Q: The starting binder is a 70-residue minibinder, aimed at a DinB-like domain-containing protein from Chloroflexota. How does it sit?
Target: MCLCNNLSNKERKVLEPELEEYVKGFDNLHKQIDSIMSFMSDEELNWSPIPNESNSPGIIITHLLGAESFRIHQLAGGIDVKRDRDSEFTVQNYKIEELNKKLNTVSTLTNKILQSLKLNDLNRIHPSVREYEKDESIRWHIIHTIEHFGLHLGHLTLTKQMYDNRHIFRKQNRKK
Starting binder: SRIFEKAARYAERNGARLQFVARLEENTYAFLFKDRDGKLVVVFIREDERGRVYIAGEMEYLSFKDLLRD

A model of the two together, with the target as the first chain:
Amino acid sequence: MCLCNNLSNKERKVLEPELEEYVKGFDNLHKQIDSIMSFMSDEELNWSPIPNESNSPGIIITHLLGAESFRIHQLAGGIDVKRDRDSEFTVQNYKIEELNKKLNTVSTLTNKILQSLKLNDLNRIHPSVREYEKDESIRWHIIHTIEHFGLHLGHLTLTKQMYDNRHIFRKQNRKK
Amino acid sequence: SRIFEKAARYAERNGARLQFVARLEENTYAFLFKDRDGKLVVVFIREDERGRVYIAGEMEYLSFKDLLRD
Repeated sequence: MCLCNNLSNKERKVLEPELEEYVKGFDNLHKQIDSIMSFMSDEELNWSPIPNESNSPGIIITHLLGAESFRIHQLAGGIDVKRDRDSEFTVQNYKIEELNKKLNTVSTLTNKILQSLKLNDLNRIHPSVREYEKDESIRWHIIHTIEHFGLHLGHLTLTKQMYDNRHIFRKQNRKK
Repeated sequence: SRIFEKAARYAERNGARLQFVARLEENTYAFLFKDRDGKLVVVFIREDERGRVYIAGEMEYLSFKDLLRD
């Protein structure tokens, strides 16, 4: 079901400064993933430094988008995204074109949801969805998603550097 | 080299096993270790322009078993 609950023309308002910053933050993060992928082949997308024990760029990007969709689209936006977190870590044959399409879909929906929120919505407390988390505000979930994205962007960047230099240490054989 | 000697000492001190290595810059290397608990850790080792070799940073690296976060 497409997003329809927050985006009617008569509900569009001037965006609050705080929400403007979150939109810019996600836009920046999404652009960084897009840029990194533009320098990848499908082979690199599916490579990992320790085959069957570490995550490929494809897995990392899939997980990032799944986590963003869960916290932003579902917890903040009210859309049941039916996330299957375990499937994000399966070894698959990822394609650059398909992940770029997913990135665009996720980023577009994130922007629409953030633009639909009012400042008071950010104060709303969502019941805990993780055993190790407390009940947290929508604001907390947004900030946490940005933090989580930055962490895995670091993992992604490092994994690409390992691929680019894979011939230095031949123990890993550069296979998935 | 002195960078690789530093990595070997780190591995022995921490009971860690080297899995992969990447050169990030001429004098900066990233070493992927598996520690004694099976966690993946990247250790950054750098030699500066004065010849000092040091650990510039460490980070936990994402693995298949990282299912407890987000």

A: Its first three strands lie against target loop residues such as W47, P49 and I50 and helix residues such as M162, while its C-terminal loop runs past target N55, R85 and H144. Binder K34 pairs with target E53, and binder D70 with target R71. The structures are computed, and so is every verdict on whether an edit strengthens, weakens or preserves binding; nothing here is measured.

Q: The first round tries Q19->N/F64->N/R69->W. Strand residue Q19 packs on target I50, loop residue F64 on target N52 to N55 and I59, and R69, near the C-terminus, on target Y132, with a backbone H-bond to target R85. What happens?

A: Predicted affinity decreases, so the start remains the current lead. None of the three new residues is placed reliably. Asparagine is smaller than phenylalanine and probably fills less of the space beside the target loop, but the round cannot separate the edits.

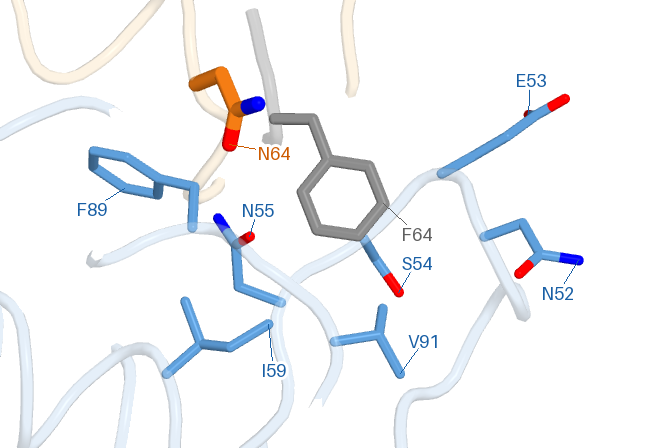
Close-up of F64->N near target N52, E53, S54, N55 and I59, with the old side chain gray, the new one orange and the target's residues blue. Dashes in these pictures mark polar contacts in a single prediction; a bond that most other predictions lack is treated as absent in the text.

Q: Now Q19->E/L67->Y. Q19 touches target I50; L67, in the C-terminal loop, packs on target F89 and makes a backbone H-bond to target R85.

A: The predicted effect is positive, and both edits carry forward in the new current lead. E19 still packs on I50. Y67 keeps the backbone bond and now packs on target H152, perhaps because its aromatic ring is larger than leucine's side chain. Neither edit can claim the gain alone.

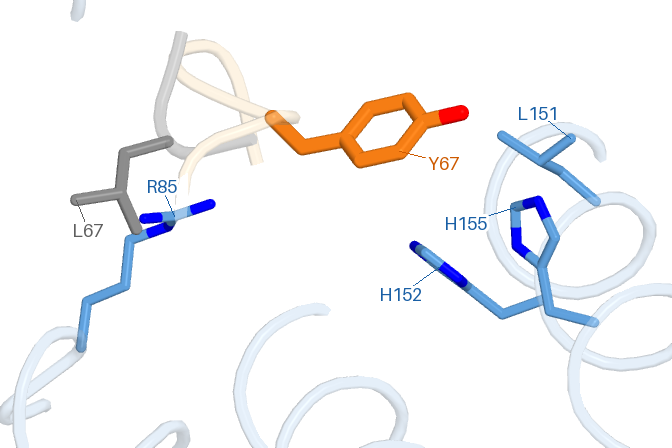
Close-up of L67->Y near target R85, L151, H152 and H155, with the old binder laid onto the new pose.

Q: Next, L24->S/L62->I/R69->Q. In strand 1, L24 packs on target Q161; in the loop, L62 packs on target H152 and H155, and R69 has a backbone H-bond to target R130.

A: This round is expected to reduce affinity, and the lead stands. I62 keeps both histidine contacts and Q69 packs on target Y132, but S24 hardly reaches Q161. Serine's small side chain may leave a gap there, though the other edits could share the blame.

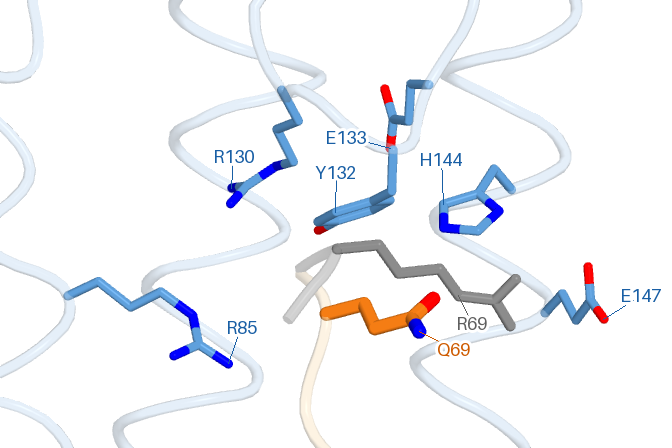
Close-up of R69->Q near target R85, R130, Y132, E133, H144 and E147.

Q: What about K34->Y/L40->P? K34, in strand 2, forms a salt bridge with target E53, and L40, in strand 3, packs on target I50.

A: A large predicted loss; the edits are dropped. Neither new residue has a dependable position in the model. Tyrosine carries no positive charge to pair with E53, which probably hurts, but proline is also a poor fit for a strand, and the round does not apportion the damage.

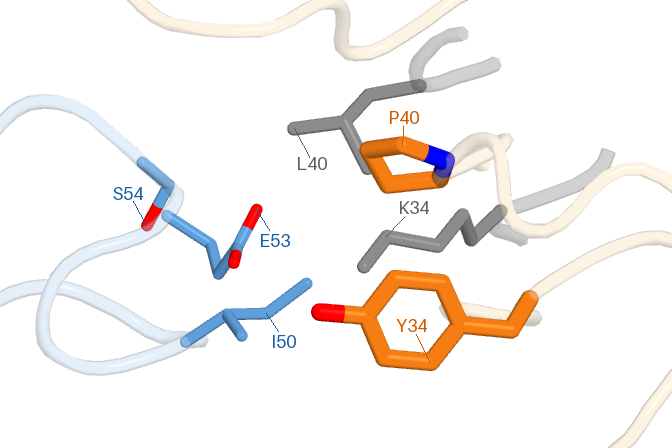
Close-up of K34->Y/L40->P near target I50, E53 and S54.

Q: And Y29->K/F64->L? Y29, in strand 2, packs on target F169, while F64 packs on target N52, S54 and N55.

A: Predicted affinity decreases, and the lead is unchanged. The model leaves both replacements uncertain. Lysine lacks the aromatic ring that lay against F169, a plausible part of the loss; how much leucine contributes is unclear.

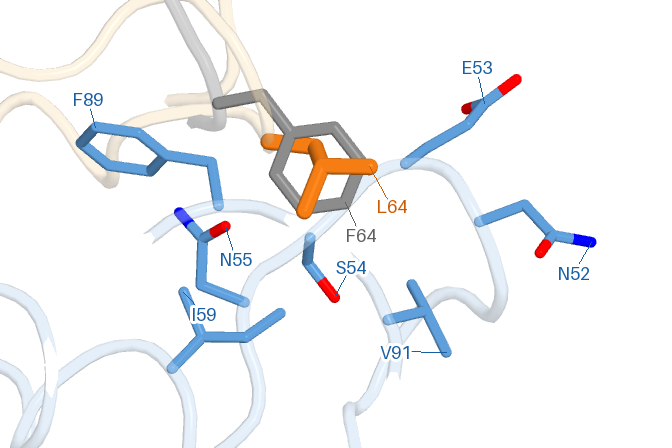
Close-up of F64->L near target N52, E53, S54, N55, I59, F89 and V91.

Q: Then L32->V/K34->R/I45->V. L32 packs on target P49, I50 and M162, K34 bridges to target E53, and I45, in strand 3, has no lasting target contact.

A: The round is predicted to weaken binding, so nothing carries over. R34 preserves the salt bridge and V45 still touches nothing steadily, but V32 keeps only M162. Valine is shorter than leucine, which likely explains the lost contacts with P49 and I50.

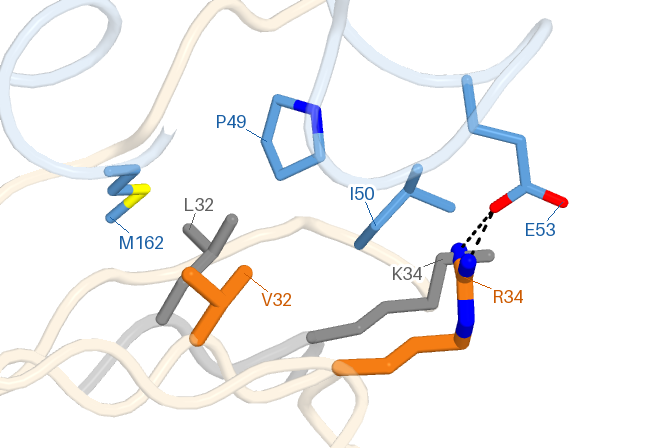
Close-up of L32->V/K34->R near target P49, I50, E53 and M162.

Q: The following round is L32->E/S63->A/F64->Y. L32 sits on target P49, I50 and M162, S63 only grazes target E53 and N55, and F64 packs on target N52, S54 and N55.

A: Affinity is expected to fall sharply, and the lead holds. No replacement settles into a trustworthy position. A negative charge facing the greasy P49, I50 and M162 is a likely cause, although the two loop edits came along with it.

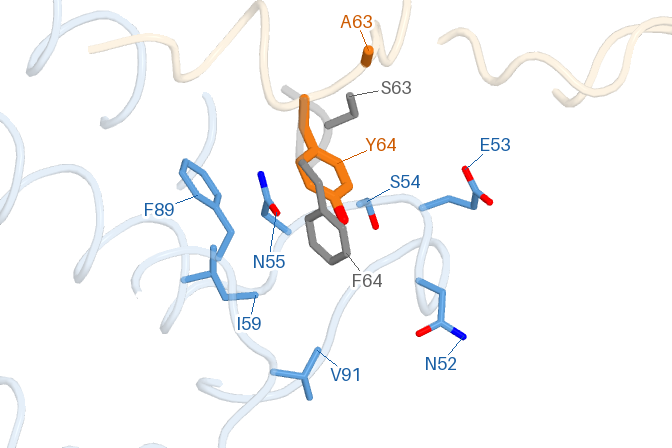
Close-up of F64->Y/S63->A near target N52, E53, S54, N55, I59, F89 and V91.

Q: Consider L24->S/E60->M/Y67->Q. L24 packs on target Q161, E60, in strand 4, has a backbone H-bond to target H155, and Y67 packs on target H152 while its backbone bonds to target R85.

A: The predicted effect is negative; the lead stays put. S24 gains an H-bond to Q161 and M60 keeps its backbone bond, yet Q67 holds no steady target contact. Losing tyrosine's aromatic ring may matter most, but that is an inference from a triple edit.

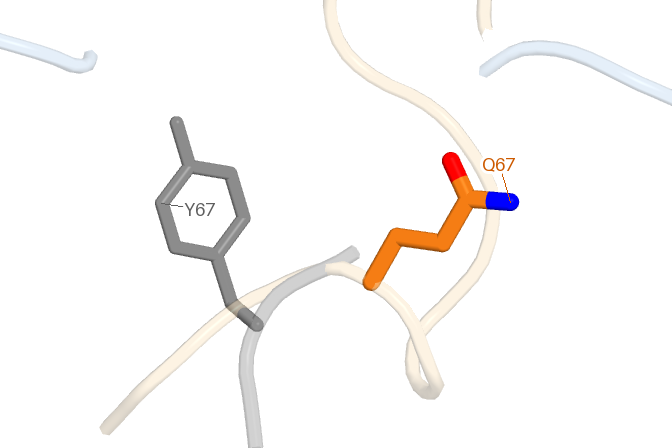
Close-up of Y67->Q, with the old binder laid onto the new pose and no target residue close enough to be drawn.

Q: Now R23->V/Y29->H/D70->M. R23, in strand 1, brushes target N165; Y29 packs on target F169; D70, at the C-terminus, bridges to target R71, bonds to target H144 and sits near target E133, a like charge.

A: A predicted loss, with no change of lead. V23 gains packing on target I168 and F169, while H29 makes only slight contact with F169. M70 packs on target H148 and L151 but, being uncharged, cannot replace the salt bridge to R71, a probable cost.

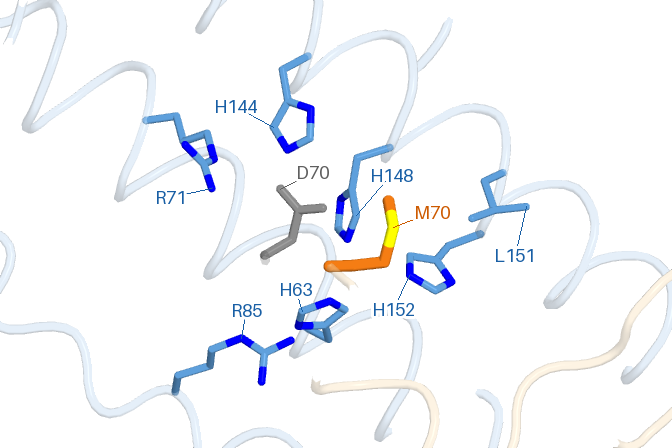
Close-up of D70->M near target H63, R71, R85, H144, H148, L151 and H152.

Q: How does F20->V/L68->V fare? F20, in strand 1, packs on target W47, P49, M162 and R166; L68, in the loop, lightly touches target R85 and R130.

A: Predicted affinity decreases, so both edits are set aside. V68 picks up a backbone H-bond to target Y132, but V20 reaches only M162. Valine is much smaller than phenylalanine, which would account for the missing contacts.

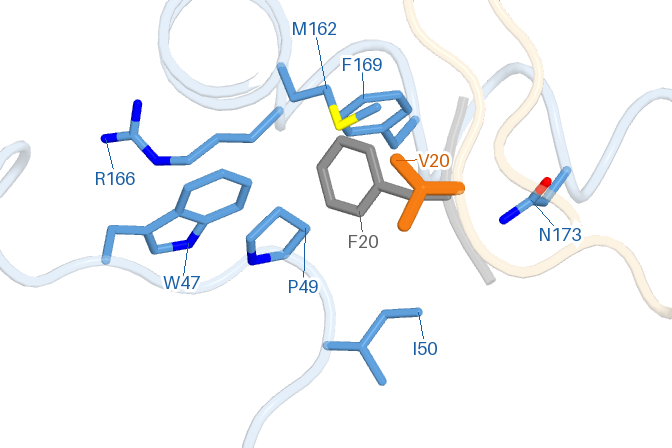
Close-up of F20->V near target W47, P49, I50, M162, R166, F169 and N173.

Q: Next come F64->A/Y67->F/D70->Y. F64 packs on target N52, S54 and N55, Y67 on target H152, and D70 on target H144 and H148, with its salt bridge to target R71.

A: The round is expected to reduce affinity, and the lead remains. A64 has a backbone-to-backbone H-bond with target E53, F67 makes only faint contact with target R85 and F89, and Y70 still packs on both histidines. As with methionine, the new residue 70 lacks the charge to pair with R71, a likely penalty among three edits.

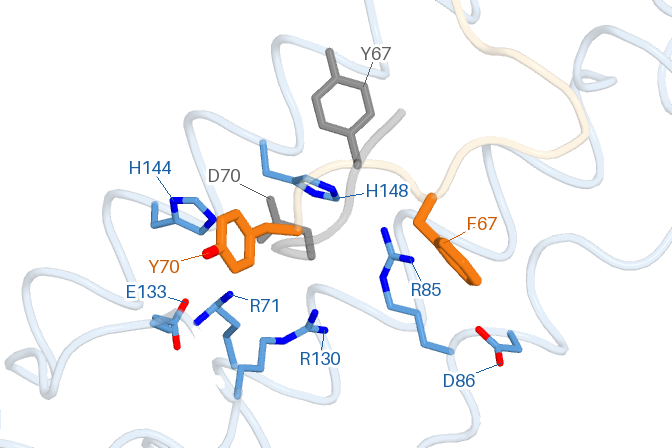
Close-up of D70->Y/Y67->F near target R71, R85, D86, R130, E133, H144 and H148.

Q: And E19->D/R23->M? E19 packs on target I50, and R23 only skims target N165.

A: The prediction is a loss, and the lead keeps E19 and R23. Neither new side chain is placed with confidence. Aspartate keeps the charge but is shorter than glutamate, so it may reach I50 less well; methionine's share is unknown.

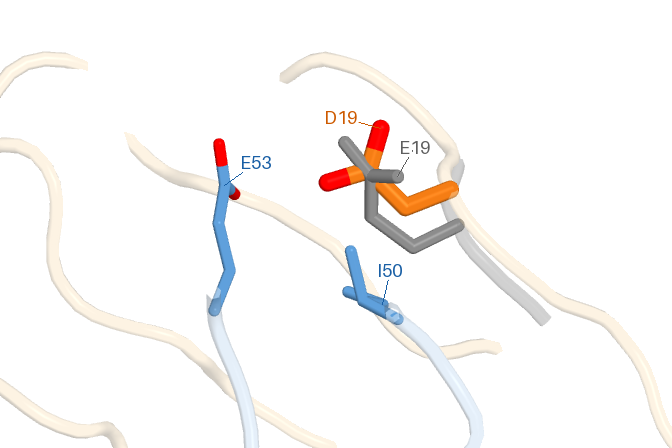
Close-up of E19->D near target I50 and E53.

Q: What of L18->Q/E19->Q/L68->F? L18, in strand 1, has no steady target contact, E19 packs on target I50, and L68 slightly touches target R85 and R130.

A: Predicted affinity goes down, so the lead is retained. Q18 grazes target N173, Q19 still packs on I50, and F68 packs on target H152. Binder L32 loses its contact with target M162, but the contacts as a whole don't clearly explain the result.

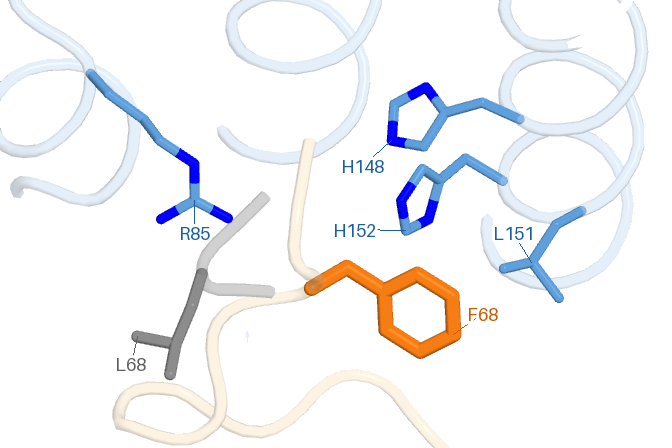
Close-up of L68->F near target R85, H148, L151 and H152, with the old binder laid onto the new pose.

Q: Then V21->L/A22->H/F64->R. In strand 1, V21 packs on target F169 and A22 on target M162; in the loop, F64 packs on target N52, S54 and N55.

A: This is a predicted gain, and all three edits enter the new lead. L21 stays on F169, and H22 reaches target Q161 and N165 as well as M162. The R64 side chain H-bonds to N55 and the backbone of S54, and packs on N55 and target F89. Arginine is long, charged and rich in H-bonding groups, unlike the N, L, Y and A tried there, which may suit this polar loop; credit is still shared.

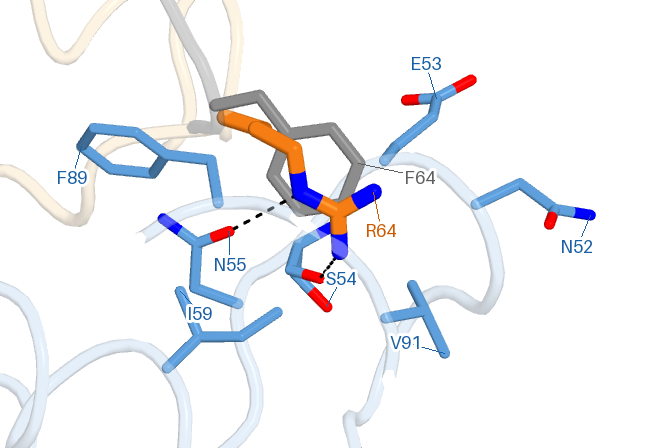
Close-up of F64->R near target N52, E53, S54, N55, I59, F89 and V91.

Q: From there, H22->M/R23->P/R69->H. H22 packs on target Q161, M162 and N165, R23 barely meets target N165 and I168, and R69 packs on target Y132 with a backbone H-bond to target R85.

A: The round is expected to enhance affinity, and its edits join the lead. M22 and H69 keep their predecessors' contacts, while P23 now packs on I168. Uncharged proline may suit that greasy neighbor better than arginine, but the edits are not tested apart.

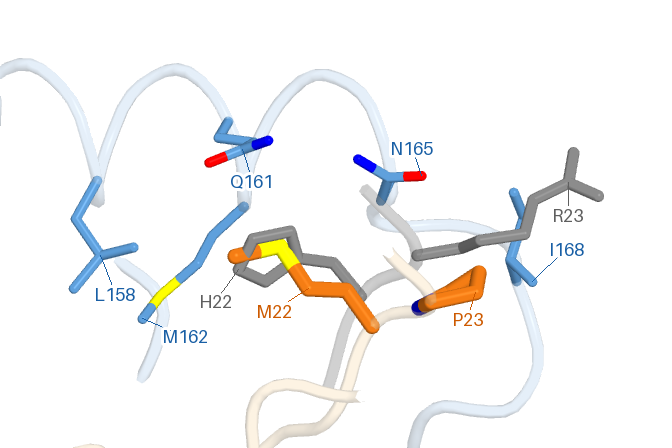
Close-up of H22->M/R23->P near target L158, Q161, M162, N165 and I168.

Q: And R17->D/E60->K/K65->R? R17, in strand 1, and K65, in the loop, have no steady target contact; E60 has a backbone H-bond to target H155.

A: Predicted affinity decreases, and the edits are rejected. K60 keeps the backbone bond, and D17 and R65 still touch nothing steadily. Some packing shifts elsewhere, including the loss of binder F44 and M59 from target L158, but the contacts give no clear cause.

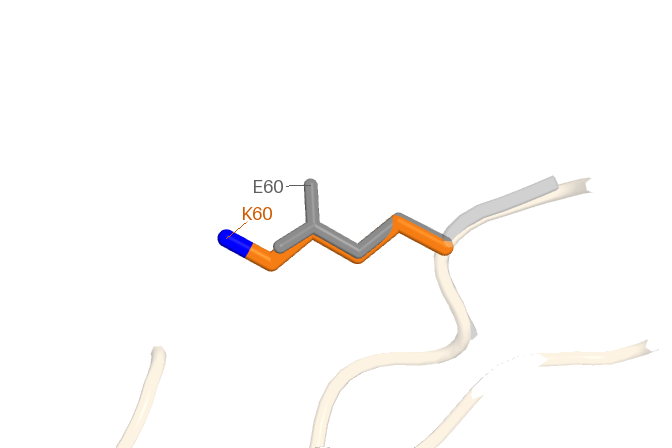
Close-up of E60->K, with no target residue close enough to be drawn.

Q: Which design is best overall, then?

A: The lead from the H22->M/R23->P/R69->H round, with a large predicted gain over the start.
Final binder: SRIFEKAARYAERNGARLEFLMPLEENTYAFLFKDRDGKLVVVFIREDERGRVYIAGEMEYLSRKDYLHD

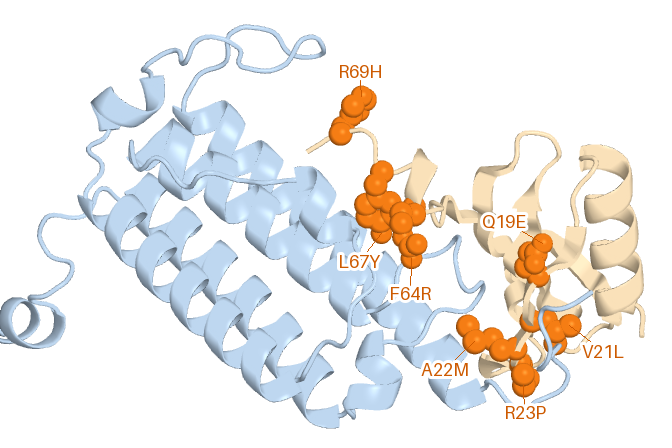
The whole final complex, with the target pale blue, the binder pale orange and the side chains that differ from the start as orange spheres.

Q: What does this target want from a binder?

A: The predictions favor a greasy strand face: F20 and L32 over target W47, P49, I50 and M162, with L21 and M22 alongside on target F169 and M162. Shortening F20 or L32, or putting a charge at 32, goes with losses. Position 34 wants a positive charge for target E53; arginine keeps that bridge, though its round loses. Position 70 favors aspartate for target R71, since both uncharged replacements sit in losing rounds.

In the loop, tyrosine at 67 and arginine at 64 look best for target H152 and N55. Glutamate at 19, proline at 23 and histidine at 69 are also favored, with less certain reasons. E60 is best left alone, even though its backbone bond survives replacement. Because every round combines edits, these are preferences for whole combinations, not proof about single residues.